Student: How does a binder grip a site where greasy side chains lie among charged ones? The target is Caenorhabditis dynein light chain roadblock, and the binder is a nanobody, numbered sequentially.

Target: MSDFEETIRRLQSEKGVVGIIVVDSAGRVIHSTIDSDATQSHTAFLQQLCEKTKTSIRELDSSNDLTFLRLRTKKNEIMIAPDKDHVIMVIKDLS

Starting binder: DVQLVESGGGLVQPGGSLRLSCAASESLAQFHLMAWYRQGPGEQRELVAVIIAPFLTDYADSVKGRFTISRDNAKNMVYLLMSNLRPEDTAVYYCNRLGKGPWGQGTQVTVSS

In silico complex, binder last:
């Protein structure tokens, strides 16, 4: 098990964490702790939302950049952390 | 390429404390997941602590309650505060993003009476 895989496994074991998805700069899924159908749907929609949000922030202030997006829904919280060469998505239970 | 340089290691007696530092060559605002790993003699490298800023921290069971990971974006630093050190904590400590290379030289921590 690589250090990367061990790190994700440890984070997945945290209280309330439902899933963790990591994608590369090309949008390919590097790792996911949830099933493939859920991974595909979350990745497709959340990457699009993240990119649109980045654009909107730059339109508001061209010297600014999105660093972190936190979504709170009726059922969960979804955190999207766009890093230089990855996007990390964490899905957490509200309960 | 971000470069991460570990420092702050040394020789300490059991029960002692150390603060390790990780200096980043680029702004840490771009790197949400930062982690500390360690490798003892003849052992595989293992995760010690991880932070996904701003909302999640986690620790290996062997260090929980004794170690604290933190970051200071203004100083561009990640820290590992180690307290109540034990001989089993003897290792080379590394900081990294996502546990992917490249790895730095690390900083040696030796806990010995």
């Amino acid at each position: 098990m690589s250090d990367f895989e061990e790190t994700i496994r440890r984070l997945q074991s945290e209280k309330g964490v439902v899933g963790i998805i990591v994608v590369d700069s090309a949008g390919r899924v590097i790792h996911s702790t949830i099933d493939s159908d859920a991974t595909q749907s979350h990745t497709a929609f959340l990457q699009q939302l993240c990119e649109k949000t980045k654009t909107s922030i730059r339109e508001l202030d061209s010297s600014n950049d999105l660093t972190f997006l936190r979504l709170r829904t009726k059922k969960n919280e979804i955190m999207i952390a766009p890093d230089k060469d990855h996007v990390i998505m964490v899905i957490k239970d509200l309960s | 390429d971000v470069q991460l340089v570990e420092s702050g290691g040394g020789l300490v007696q059991p029960g002692g404390s150390l603060r390790l530092s990780c200096a980043a060559s680029e702004s840490l605002a771009q790197f949400h997941l930062m982690a500390w790993y360690r490798q003892g003699p003849g052992e595989q490298r293992e995760l010690v602590a991880v932070i996904i800023a701003p909302f999640l921290t986690d620790y290996a069971d062997s260090v929980k309650g004794r170690f604290t990971i933190s970051r200071d974006n203004a100083k561009n630093m990640v820290y590992l505060l180690m307290s109540n050190l034990r001989p089993e904590d003897t290792a080379v400590y590394y900081c990294n993003r996502l546990g992917k290379g490249p790895w730095g030289q690390g900083t040696q921590v030796t806990v010995s009476s």

Tutor: It must cover the nonpolar surface while leaving polar groups with partners or water. Every structure and outcome here is predicted, and none is measured. Each trial modifies the incumbent, the best design so far.

Student: Does F55W/L98S push affinity up or down?

Tutor: Far down, by prediction. Binder F55 in CDR2 lies against target F68, R70, M79 and V90, and L98 in CDR3 against target F4 and H86. The variant has no reliable pose, so neither mutation can be singled out.

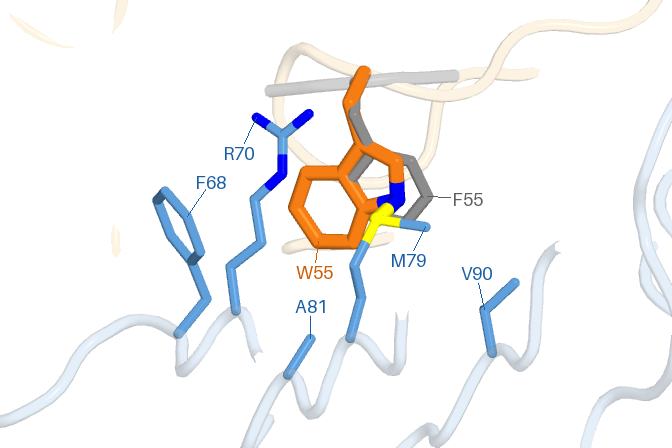
F55W near target F68, R70, M79 and V90, with the old side chain gray, the new orange and target residues blue. These views use one predicted model apiece and draw its polar contacts as dashes; the description keeps to bonds found in a majority of the models.

Student: Is A53M likely to gain or lose affinity?

Tutor: Likely neither. This CDR2 methionine reaches target F68, M79, A81, I88 and V90, where alanine had no steady contact. Polar links disappear elsewhere, perhaps cancelling the benefit, and A53 stays.

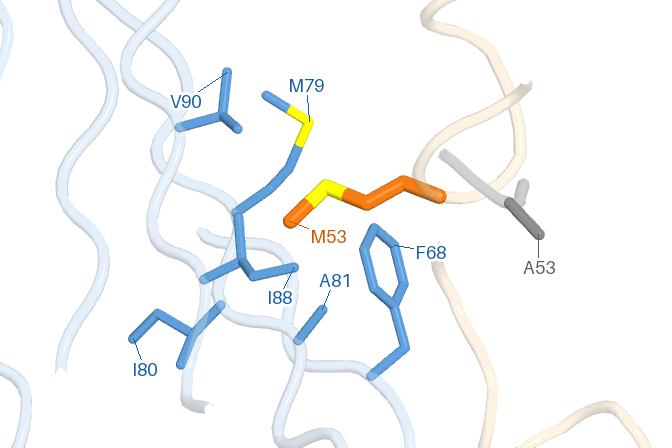
A53M near target F68, M79, A81, I88 and V90.

Student: Up, down or flat for F55E?

Tutor: Down, in the prediction. Glutamate forms a salt bridge with target R70 but gives up the ring's packing. A charge seems a poor substitute on this largely nonpolar patch.

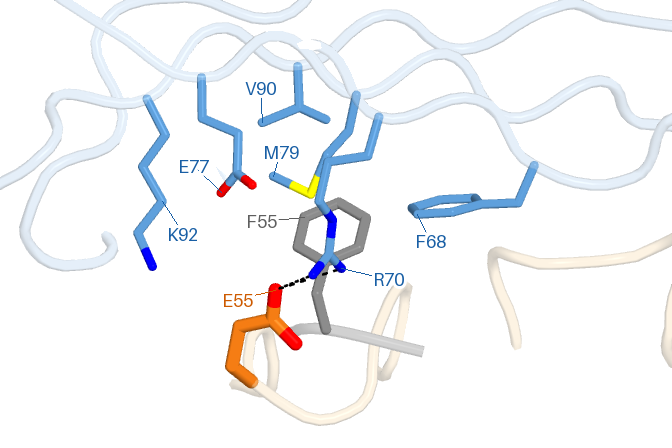
F55E near target F68, R70, M79 and V90.

Student: Does Q30G/F31Y/F55E strengthen the hold?

Tutor: No, predicted binding weakens. In CDR1, G30 keeps the backbone hydrogen bond to target K84, and Y31 still rests on that lysine. E55 again pairs with target R70 and abandons the hydrophobic patch, making it the likeliest cause.

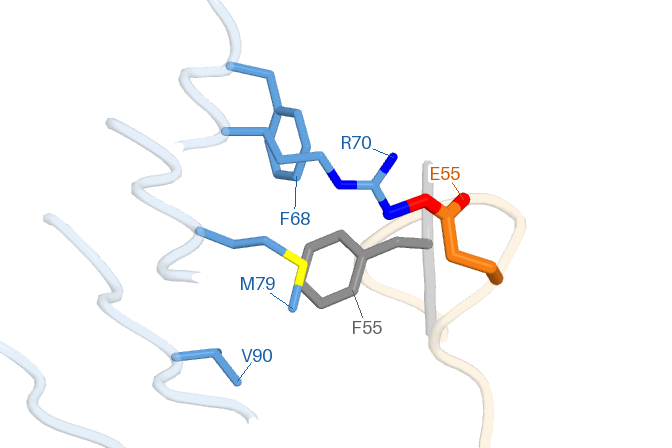
F55E near target F68, R70, M79 and V90.

Student: With G99S, does binding drop?

Tutor: Yes, it is predicted to. This CDR3 glycine grazes target D3 and F4, whereas serine grazes D85 and H86. Binder D58 and D61 lose their salt bridges to target R10, so the pose may be shifting.

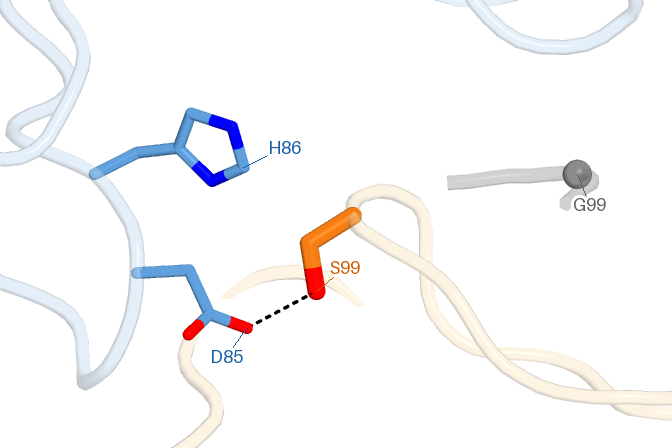
G99S near target D85 and H86, with the old binder laid onto the new pose.

Student: Would E26M help or hurt?

Tutor: Hurt, as modelled. The CDR1 glutamate forms a salt bridge with target K84, while methionine finds no lasting partner. That charge pair appears useful.

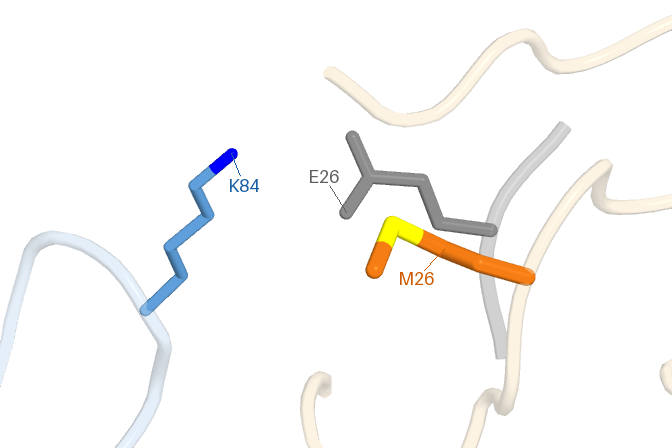
E26M near target K84.

Student: Which way does Q30H/G99N push affinity?

Tutor: Sharply down, by prediction. Binder Q30's backbone bond to target K84 and G99's light contact give way to an uncertain pose, leaving no contacts to explain the loss.

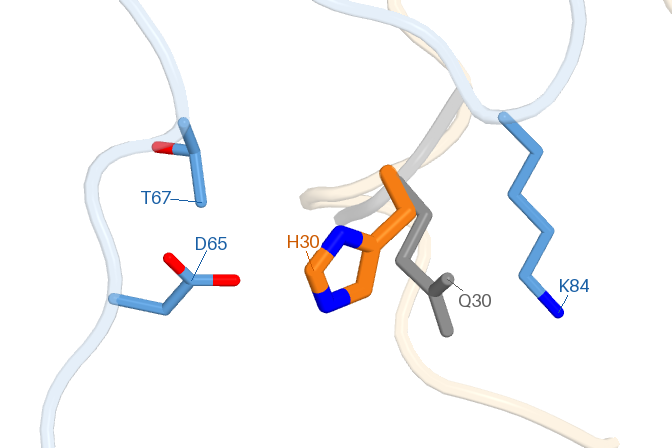
Q30H near target D65, T67 and K84.

Student: Should A53G/P54S/R97K gain or lose affinity?

Tutor: It likely loses. In CDR3, K97 preserves arginine's salt bridge to target D85. In CDR2, G53 remains without a partner and S54 loses proline's contact with target F68. Added loop flexibility might also cost something.

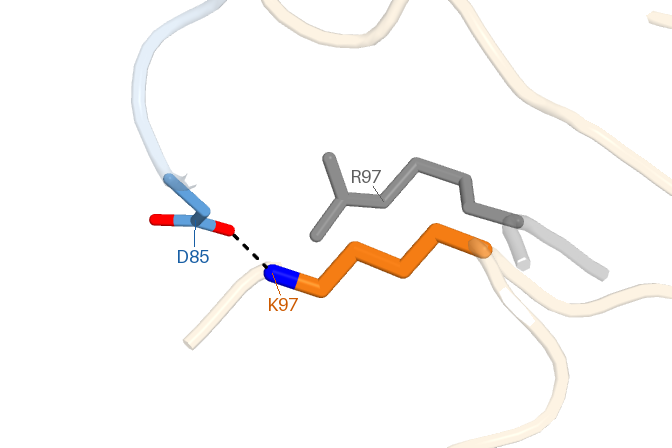
R97K near target D85.

Student: Is F31L/Y59D/R97H up, down or flat?

Tutor: Up, by a large predicted margin, making it the incumbent. Binder L31 keeps the contact with target K84. D59 in CDR2 makes a backbone hydrogen bond to target R10, which tyrosine only brushed. H97 trades the salt bridge to target D85 for packing and a hydrogen bond with D83. Binder V2 also meets K84. The credit cannot be divided among the mutations.

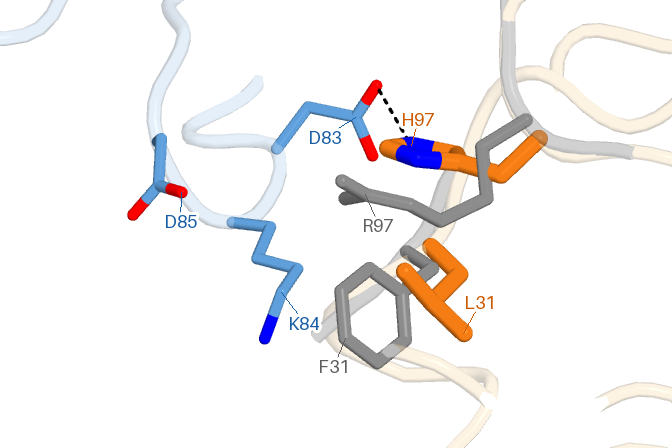
R97H and F31L near target D83, K84 and D85.

Student: Does L33H/A35S/I52L tighten the grip?

Tutor: No, the computed grip weakens. In CDR1, H33 hydrogen-bonds to target T7 and D83 and keeps I88, but loses leucine's contact with L11. S35, like alanine, only skims target T7. In CDR2, L52 adds target I88 to L11. Placing polar histidine on a greasy patch may be the cost.

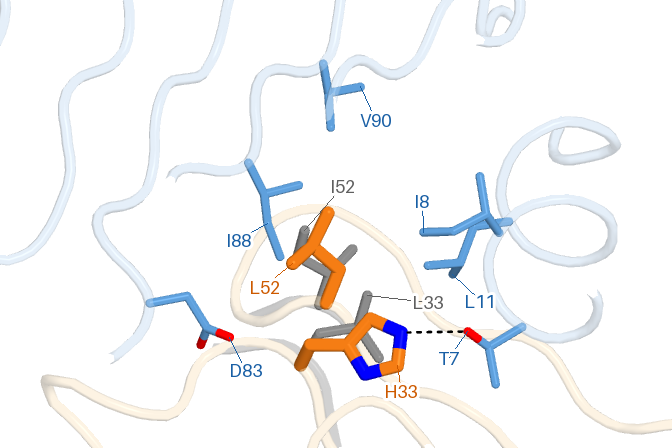
L33H and I52L near target T7, L11, D83 and I88.

Student: Does binding fall with D58G?

Tutor: No, predicted binding climbs, and this becomes the incumbent. The CDR2 aspartate pairs with target R10 but also sits near negatively charged E14. Glycine gives up the salt bridge and removes the repulsion, apparently a favorable exchange. Binder L33 and L47 also gain backbone hydrogen bonds.

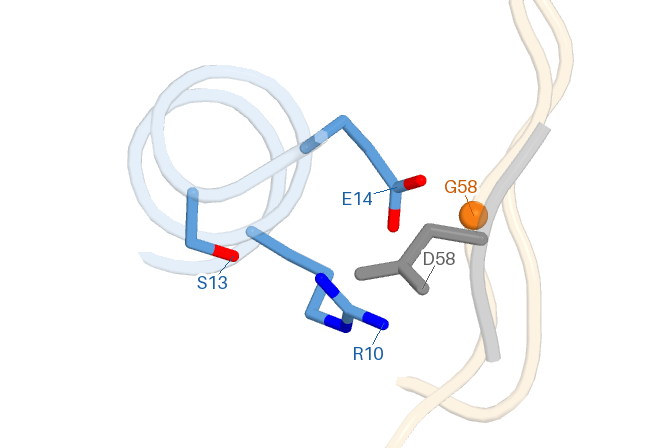
D58G near target R10, S13 and E14.

Student: Would Q30G/I52L help or hurt the interaction?

Tutor: Help, the prediction says, so both carry forward. Binder G30 retains the backbone bond to target K84, which needs no side chain. L52 touches target I88 as well as L11, plausibly fitting better. Each appeared earlier in a losing combination, but neither is tested alone.

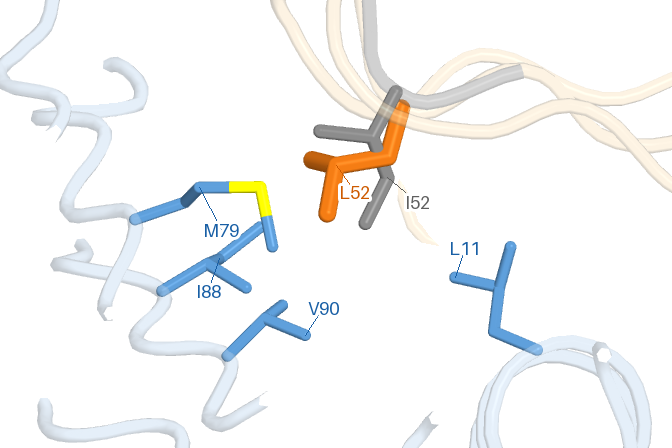
I52L near target L11, M79, I88 and V90.

Student: Does H32N move affinity up or down?

Tutor: Steeply down, as computed. This CDR1 histidine nestles against target T67, F68, A81 and D83. Asparagine keeps the hydrogen bonds to T67 and D83 and adds one to P82, but packs only against A81. The ring's fit appears to be what matters.

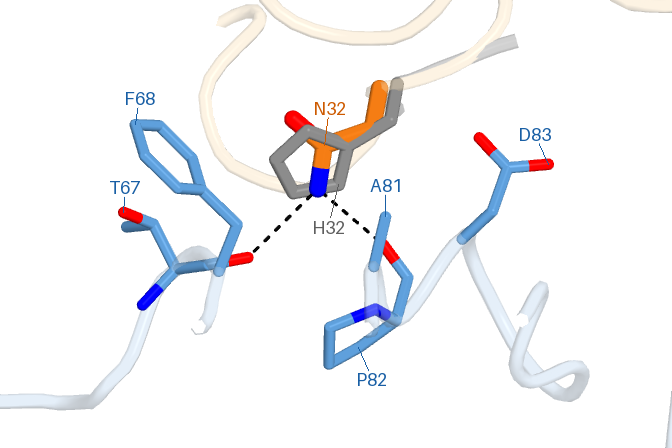
H32N near target T67, F68, A81, P82 and D83.

Student: Is L31M/G99N likely to gain or lose?

Tutor: Likely to lose affinity. Binder M31 leaves target K84, as do V2 and G30. N99 presses against target D3 and F4 and hydrogen-bonds to T7, yet binder L33 loses target L11. The added side chain may displace the binder.

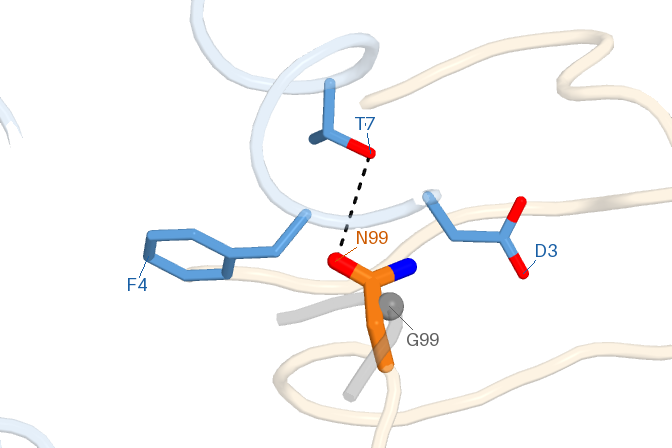
G99N near target D3, F4 and T7.

Student: Up, down or flat for F55M/T57N/G99N?

Tutor: Far down, in the model. Binder M55 keeps target M79 but exchanges F68 and R70 for E77, V90 and K92. N57 in CDR2, like threonine, scarcely meets target E14. N99 repeats its contacts, and the G30 and L33 losses recur. Both M55 and N99 are suspects.

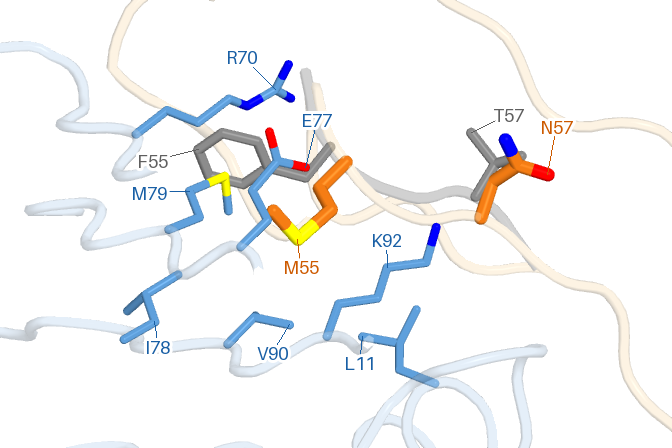
F55M and T57N near target R70, E77, M79, V90 and K92.

Student: Does A29S/F55W strengthen binding?

Tutor: No, predicted binding stays about level, and the incumbent remains. S29 in CDR1 brushes target T67 as alanine does. W55 covers target F68, R70 and M79 like phenylalanine. That tolerance points toward L98S in the first trial, although the background differs.

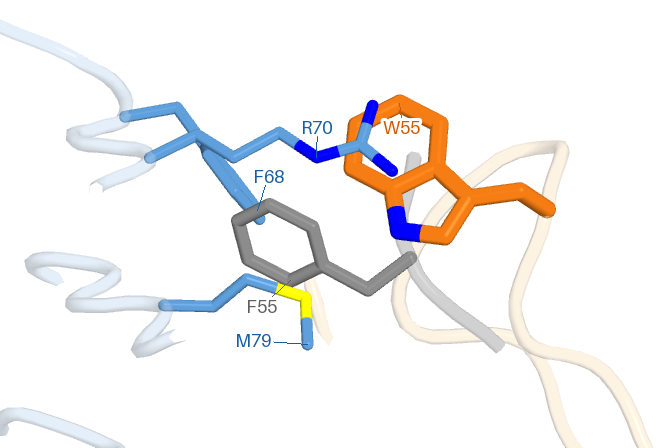
F55W near target F68, R70 and M79, with the old binder laid onto the new pose.

Student: Which design is best overall?

Tutor: The one carrying Q30G/F31L/I52L/D58G/Y59D/R97H. It has a confidently modelled interface and is predicted to bind far better than the start.

Final binder: DVQLVESGGGLVQPGGSLRLSCAASESLAGLHLMAWYRQGPGEQRELVAVILAPFLTGDADSVKGRFTISRDNAKNMVYLLMSNLRPEDTAVYYCNHLGKGPWGQGTQVTVSS

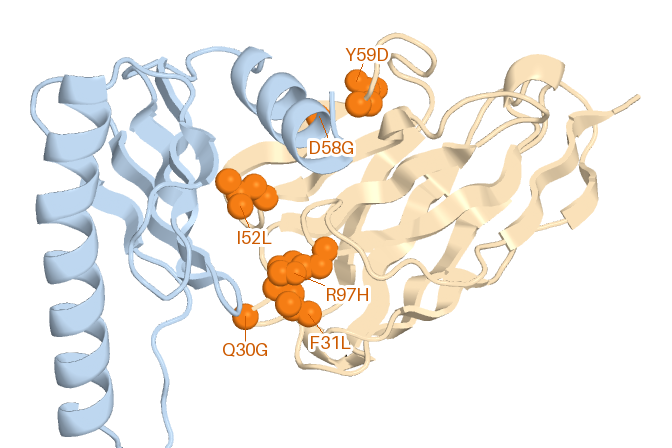
The final complex, target pale blue and binder pale orange, with side chains that differ from the start as orange spheres.

Student: What does this target want from a binder?

Tutor: The predictions favor rings at binder 32 and 55, flanking target F68: histidine at 32, and phenylalanine or tryptophan at 55. They favor leucines at 33 and 52 over target L11 and I88, and probably at 98 against F4 and H86.

Around that core, they favor binder E26 paired with target K84, a backbone bond from position 30 to the same lysine, and the combination of L31, D59 and H97. In the final model, D59 forms a salt bridge with target R10, and H97 hydrogen-bonds to target D83.

They disfavor aspartate at binder 58 beside target E14, and trading core packing for polar contacts. Glycine looks safest at 99, since every variant with a side chain there is predicted to bind more weakly.